# Fitting a minibinder to a Trifolium RNase H domain

The binder covers a surface of a Trifolium RNase H type-1 domain-containing protein where a helix, bearing two phenylalanines flanked by arginines, lies beside loops and strands. The binder has 83 residues and meets this surface with its second and third helices.

Target sequence: MPASGWVCLNTDGASKGEAGASGCGGILQHDNGTWLAGFAKFLGNTTAYMAEIWGLYEGLCLARNLGITRLEVQVDSEALVKAIQGSNVGGNMYWNIMKKIQELLNLDWEIRLTHIYREANRCADILANMGSNLAANKMIYEEPPLEVRQVLFDDFRGVSLPRVVLM

Starting binder: DLFEALEKLIRKGDAGAVFLIIQRILVREIKAGPDILSDEEPKLLFAIFREILRMIEEGEKVDENSERYKRLRRIVQRIMRAQ

Predicted starting complex, target first:
Amino acid sequence: MPASGWVCLNTDGASKGEAGASGCGGILQHDNGTWLAGFAKFLGNTTAYMAEIWGLYEGLCLARNLGITRLEVQVDSEALVKAIQGSNVGGNMYWNIMKKIQELLNLDWEIRLTHIYREANRCADILANMGSNLAANKMIYEEPPLEVRQVLFDDFRGVSLPRVVLM
Amino acid sequence: DLFEALEKLIRKGDAGAVFLIIQRILVREIKAGPDILSDEEPKLLFAIFREILRMIEEGEKVDENSERYKRLRRIVQRIMRAQ
């Protein structure tokens, strides 16, 4: 759950193997868990890490476009978190998009970036996989698409997944 | 009317559809701002919604004449009126 008065952004990327179809996706929720928006985007053939970077970028853009000013960003990639916090990305194929991410993070809003476990990022993972299968380039969801509704419902009730140790 | 839709779906026992209407009501509560409800009412609203969903899934009848249900109606009507 995000901090009181904060909006939570969860993002993820998905890729089928080394050169397979890839996508990204994410969800914006109010601090009480209410769905504010979600997205899914087709990325063509790329790596899982590039897909995760795109997910973060697109999620930040969506949050900015919605006028959000206090944002808790949660991703399940330790490498992405370290790259952002260390500012040590070098001059490689990630440079242009990572620069855009840094520019977004430095705008006039309050942002926290945290690493979370994959099990806590289920909606974003589903949306990223939906993105890898999109015929259109991108979809914005003002209401939860069918594919994520059970996860959201379970979270609202406080139900744990059968294979996950209760917290 | 969202509350009428909620009532209809509760009677049908359609937990998924009830959840979606609940989400729409909560979005409107957020948009209405902090002055519409007292400090305790958002937490109470959330608790009542969770209980309704549990009752539907367990096959328990939701008592529309209960004080808790009447409170829910009043809270939601204030949220809708703020539009």

All structures here are computed, and the binding outcomes are predicted from them rather than measured. Each design is made from and compared with the reference, the best binder so far, initially the starting sequence. Residues belong to the binder unless marked as the target's.

## Helix 3 and helix 1

Q: Phe46 rests on target Asn32 and Phe156, while Arg50 lies against target Phe156 and hydrogen-bonds to the backbone of target Phe156 and Arg157. With p.Phe46Trp + p.Arg50Thr, would binding get stronger?

A: No, it is predicted to weaken greatly, and no reliable complex emerges. The larger ring may crowd the interface, or threonine may fall short of the target backbone; the effects cannot be separated.

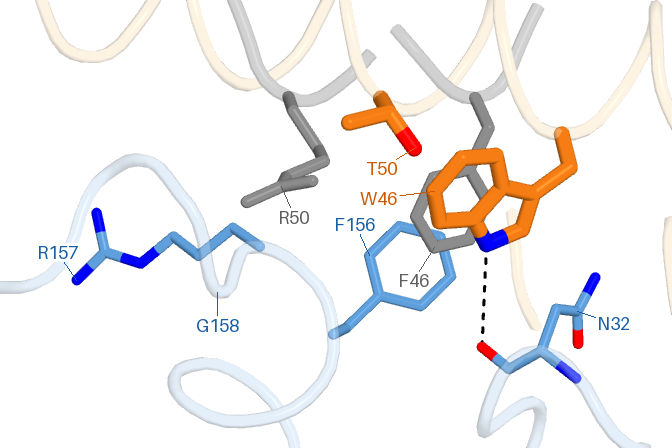
p.Phe46Trp + p.Arg50Thr, with old side chains gray, new ones orange, and target Asn32, Phe156 and Arg157 blue. Each close-up shows one of several predicted models, with close polar atoms joined by dashes; a bond that most other predictions lack is treated as absent in the text.

Q: Phe3, in helix 1, has no lasting contact with the target. How does p.Phe3Leu alter the interaction?

A: The predicted interaction is essentially unaltered, so Phe3 stays. Leucine also lacks a steady partner, which probably explains the tolerance.

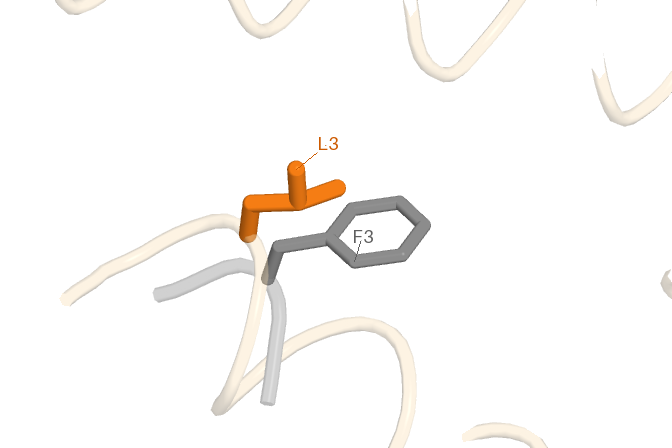
p.Phe3Leu, with no target residue near enough to draw.

Q: Leu53 sits against target Phe153 and Phe156. Does p.Leu53Gly damage the interface?

A: Yes, predicted binding suffers badly, and the binder's placement becomes uncertain. Glycine removes the nonpolar cover for both rings and may also loosen helix 3.

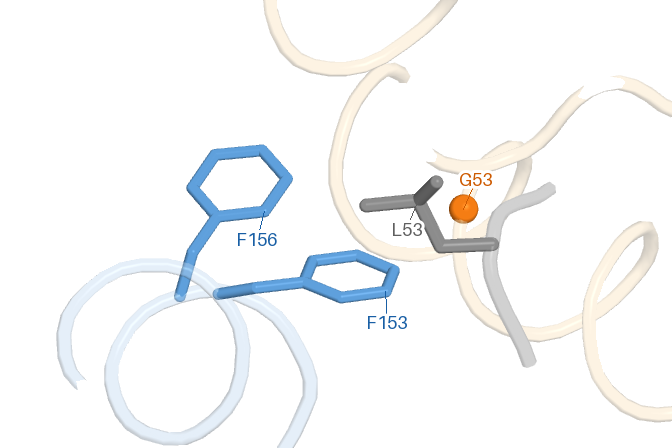
p.Leu53Gly beside target Phe153 and Phe156.

## Along helix 2

Q: Ile30 touches target His30 and Thr34. If the binder carried p.Ile30Asn, would it bind more strongly?

A: No, it is expected to bind more weakly, with no dependable fit. Polar asparagine probably replaces isoleucine's hydrophobic packing poorly.

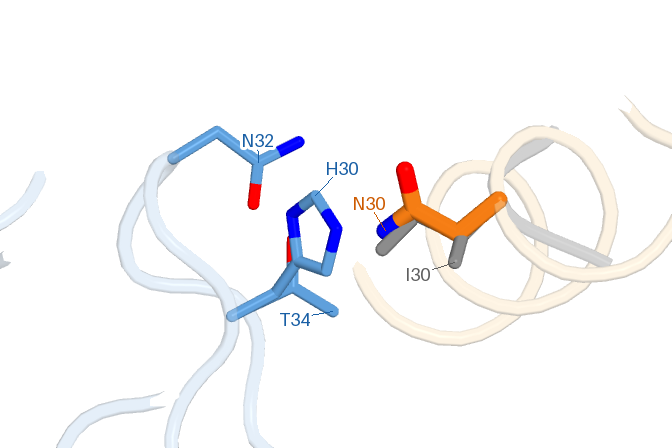
p.Ile30Asn, overlaid on the reference's pose, near target His30, Asn32 and Thr34.

Q: Leu20 leans on target Arg149. What does p.Leu20Arg do to the interaction?

A: The modelled interaction is greatly diminished, and no convincing arrangement appears. Repulsion between the two arginines is a plausible cause.

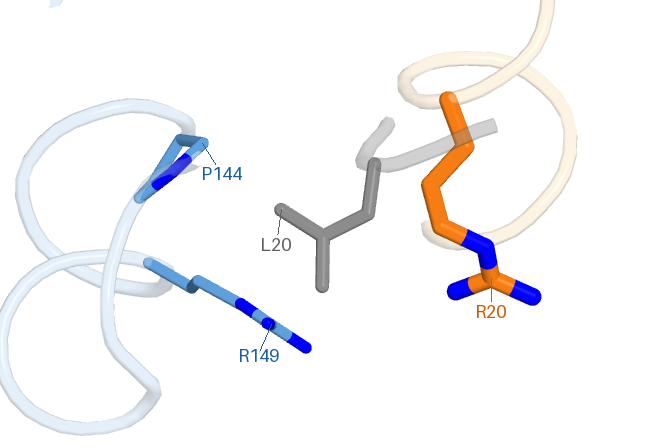
p.Leu20Arg beside target Pro144 and Arg149.

Q: Does p.Leu20Trp, replacing that same leucine on target Arg149, harm the interface?

A: No, predicted binding benefits, and this becomes the reference. Trp20 reaches target Pro144 as well as Arg149, and its broad ring probably suits their hydrocarbon surfaces. Elsewhere, Leu26, Val27 and Ile30 gain contacts with the target loop bearing Asn32 and Thr34. However, Ile30 leaves target Thr34, Gln23 loses its hydrogen bond to the backbone of target Trp35, and Arg24 loses its salt bridge to target Glu143.

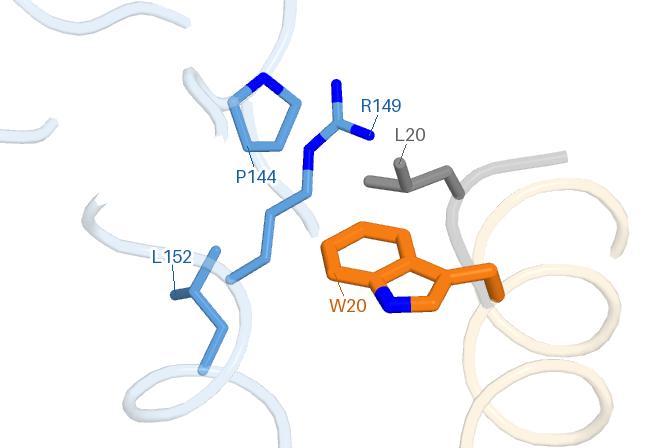
p.Leu20Trp among target Pro144, Arg149 and Leu152.

Q: Val27 now meets target Thr34, while Lys31 has no steady partner. Would p.Val27Ala + p.Lys31Arg strengthen binding?

A: No, computed binding weakens instead. Ala27 only grazes target Asn32 and Thr34, and Arg31 remains unengaged. Lost valine packing may be responsible, though neither substitution is tested alone.

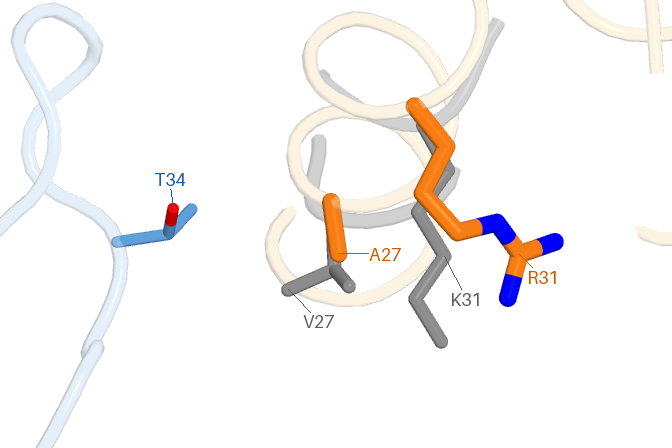
p.Val27Ala + p.Lys31Arg with target Thr34.

Q: Leu26 rests on target Thr34, and its backbone hydrogen-bonds to target Asn32. How does p.Leu26His change the interaction?

A: It is predicted to diminish it. His26 touches target Asn32, Thr34 and Phe156 and hydrogen-bonds to that threonine, but Val27 and Ile30 lose contacts with the same loop. The new bond may not repay those losses and the cost of burying a polar ring.

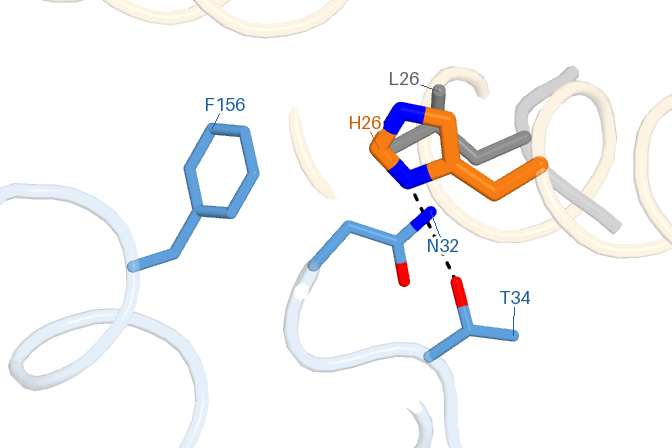
p.Leu26His among target Asn32, Thr34 and Phe156.

Q: Phe19 nestles against target Leu152, Phe153 and Phe156. Does p.Phe19Tyr damage the interface?

A: Yes, binding is expected to suffer. Tyrosine keeps the same partners, so the contacts do not explain this; its hydroxyl may be unwelcome in such oily surroundings.

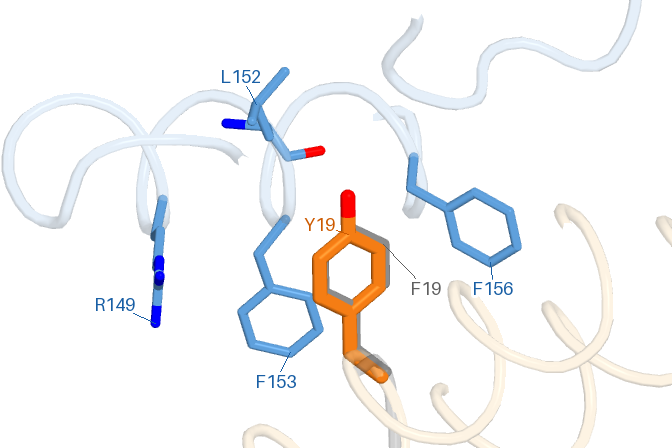
p.Phe19Tyr facing target Leu152, Phe153 and Phe156.

## Both binder helices around the target helix

Q: Glu29 hydrogen-bonds to target Asn32, and Leu53 contacts target Phe153, Phe156 and Arg157. Would p.Glu29Leu + p.Leu53Glu tighten binding?

A: No, predicted binding is far weaker, without a trustworthy complex. Leucine cannot make the side-chain hydrogen bond, and glutamate brings charge to an aromatic patch. Either could contribute.

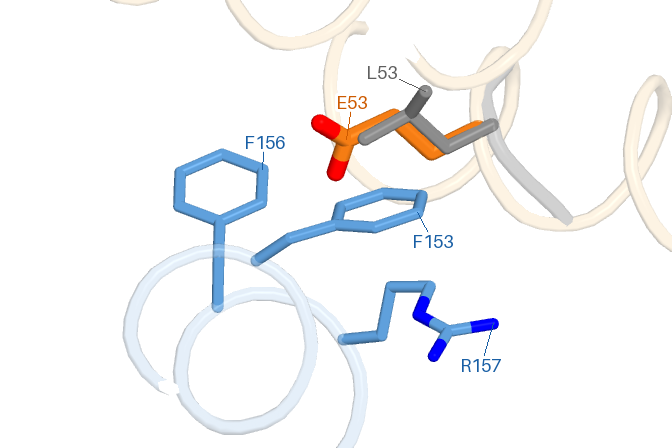
p.Leu53Glu, overlaid on the reference's pose, near target Phe153, Phe156 and Arg157.

Q: Gly16, in helix 2, just brushes target Phe153, and Val62, in a loop, makes no steady contact. How does p.Gly16Met + p.Val62Leu alter the interaction?

A: The modelled interaction is enhanced, and both substitutions enter the reference. Met16 lies against target Gln150 and Phe153, and Glu57 also gains contact with that ring. Leu62 stays unengaged. Methionine plausibly fills empty space, but its share of the gain is not isolated.

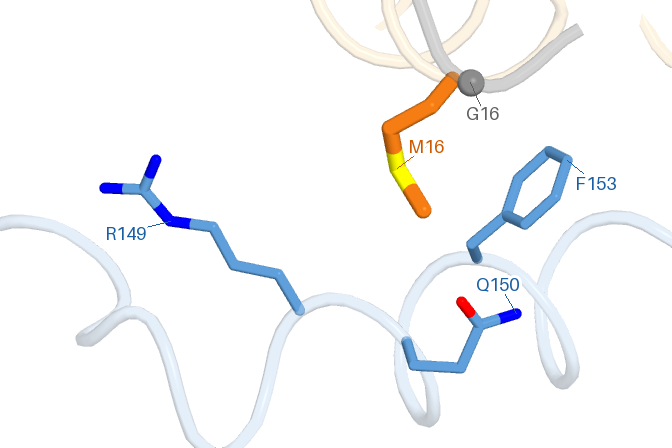
p.Gly16Met beside target Arg149, Gln150 and Phe153.

Q: Arg50 bonds to the backbone of target Phe156 and Arg157. Glu57 touches target Phe153 and forms a salt bridge with target Arg157. Does p.Arg50Glu + p.Glu57Gln harm the interface?

A: Yes, predicted binding suffers severely. Both new side chains still contact the target, but the backbone hydrogen bonds and salt bridge vanish. Glutamate cannot donate to backbone carbonyls and glutamine is uncharged, suggesting that packing alone is insufficient here.

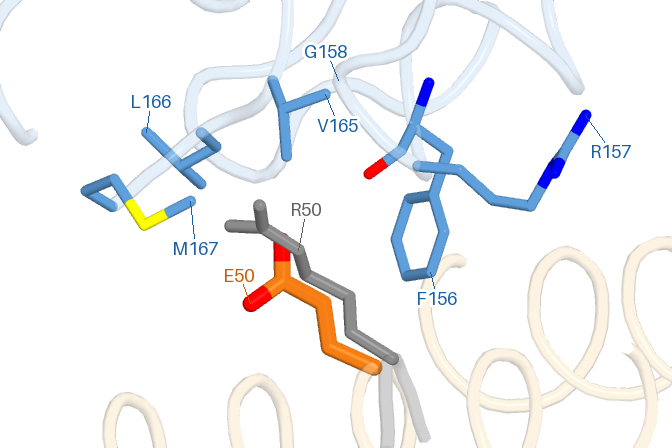
p.Arg50Glu near target Phe156, Arg157 and Gly158.

Q: Trp20 spans target Pro144 and Arg149. With p.Trp20Met, would binding get stronger?

A: Yes, it is predicted to strengthen, giving a new reference. Met20 keeps both partners, Met16 reaches target Arg149, and the Gln23 hydrogen bond and Arg24 salt bridge return. The loop contacts that Leu26, Val27 and Ile30 gained with tryptophan disappear. Flexible methionine may fill the site while letting helix 2 settle more comfortably.

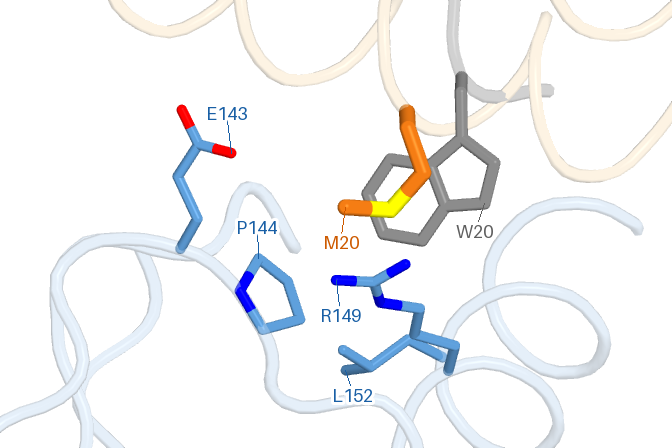
p.Trp20Met among target Glu143, Pro144 and Arg149.

Q: Arg50 still bonds to the backbone of target Phe156 and Arg157. What does p.Arg50Gln do to the interaction?

A: The computed interaction is about the same, and the reference keeps arginine. Glutamine retains packing and a backbone hydrogen bond at target Phe156, so a long hydrogen-bond donor may matter more than positive charge.

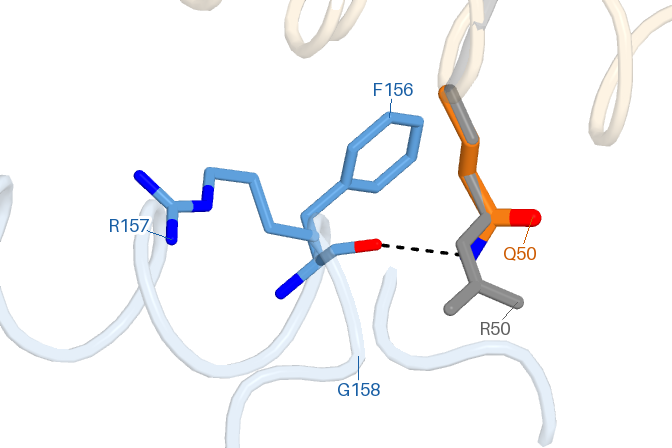
p.Arg50Gln near target Phe156, Arg157 and Gly158.

Q: Val27 now only skims target Thr34 and Trp35, while Leu53 covers target Phe153, Phe156 and Arg157. Does p.Val27Ala + p.Leu53Ala damage the interface?

A: Yes, binding is expected to suffer. Ala27 remains marginal, and Ala53 scarcely reaches the rings. Leu26 and Phe49 lose target Phe156, although Arg24 and Ile30 gain packing elsewhere. Lost bulk at position 53 is the likelier cause, given the glycine design.

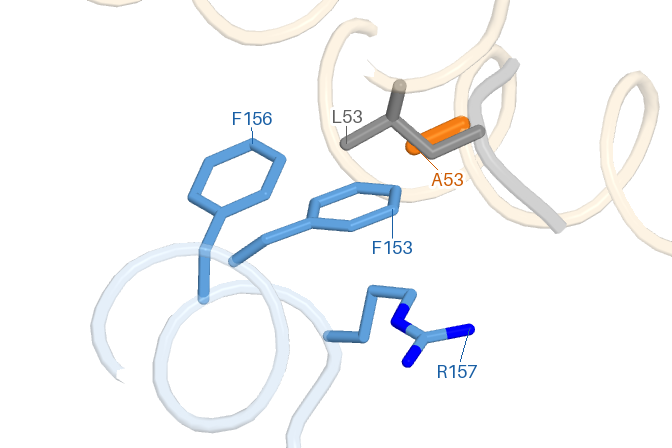
p.Leu53Ala facing target Phe153, Phe156 and Arg157.

Q: Met20 contacts target Pro144 and Arg149, while Glu57 touches target Phe153 and pairs with target Arg157. Would p.Met20Phe + p.Glu57Ser strengthen binding?

A: No, modelled binding weakens. Phe20 misses target Pro144, and Ser57 offers target Arg157 only a hydrogen bond. Gln23 and Arg24 lose their polar links, and Met16 leaves target Arg149, while Val27 and Ile30 regain loop contacts. The rigid ring, the lost charge or both may be responsible.

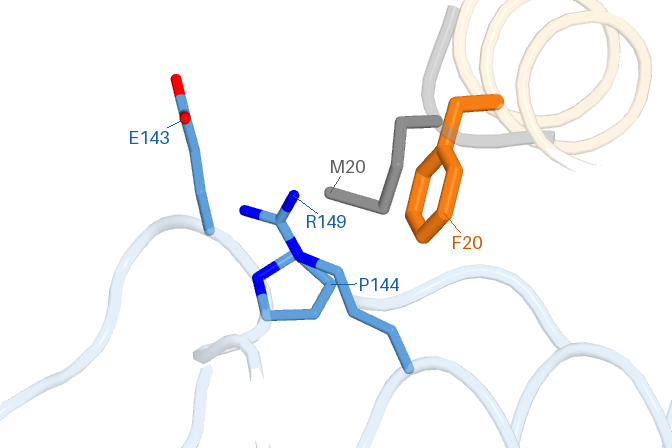
p.Met20Phe among target Glu143, Pro144 and Arg149.

## The middle of helix 2

Q: Phe19 remains against target Leu152, Phe153 and Phe156. How does p.Phe19Arg alter the interaction?

A: The predicted interaction is sharply diminished, and the binder cannot be placed reliably. Arginine probably forfeits aromatic packing while forcing a charge into a hydrophobic site.

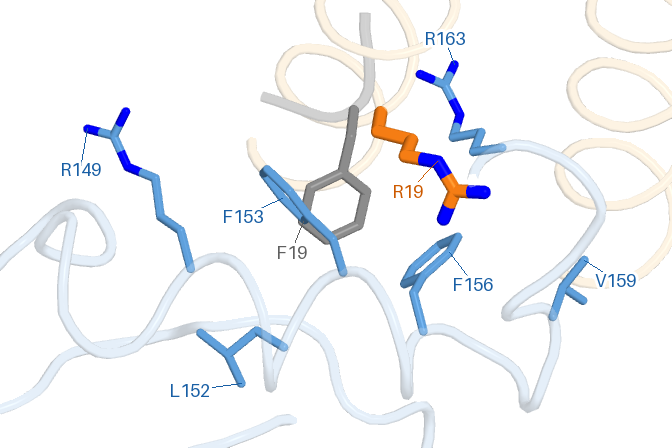
p.Phe19Arg near target Arg149, Leu152, Phe153 and Phe156.

Q: Arg24 forms a salt bridge with target Glu143. Does p.Arg24Met harm the interface?

A: Yes, computed binding suffers. Uncharged methionine finds no steady partner. The bridge therefore seems useful here, although the tryptophan design improves on its predecessor without it.

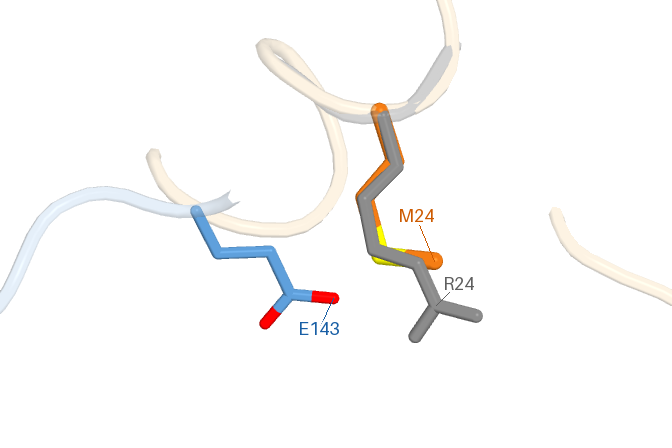
p.Arg24Met with target Glu143.

## The whole interface

The best design carries p.Gly16Met + p.Leu20Met + p.Val62Leu. It is predicted to bind far better than the starting binder, with a confidently modelled interface.

Final binder: DLFEALEKLIRKGDAMAVFMIIQRILVREIKAGPDILSDEEPKLLFAIFREILRMIEEGEKLDENSERYKRLRRIVQRIMRAQ

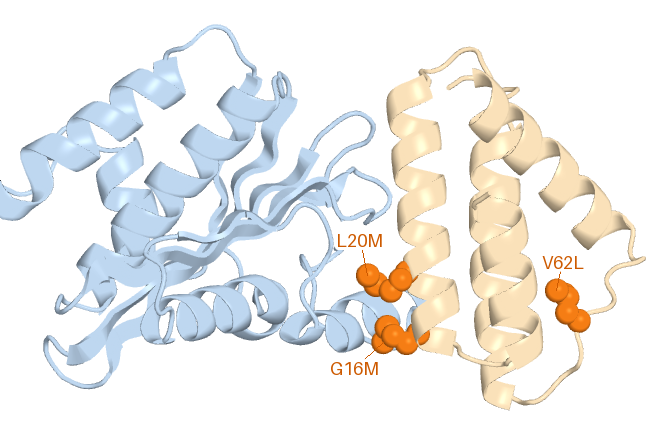
The final complex, with the target pale blue, the binder pale orange and side chains that differ from the start as orange spheres.

The predictions favor hydrophobic cover over target Phe153 and Phe156, supplied by phenylalanine at binder position 19 and leucine at 53. Beside this core, they prefer flexible, nonpolar methionine at 20, against target Pro144 and Arg149. Methionine at 16 also looks useful, though it is tested only together with Leu62. Toward the target loop, nonpolar Leu26 and Ile30 fare better than their polar replacements.

Around the rim, the predictions favor Arg24 opposite target Glu143, a long donor such as arginine or glutamine at 50, and probably Glu57 opposite target Arg157. They argue against a hydroxyl or positive charge at 19, arginine at 20 and shrinking 53. Less certainly, because these come only in paired substitutions, they disfavor acids at 50 or 53.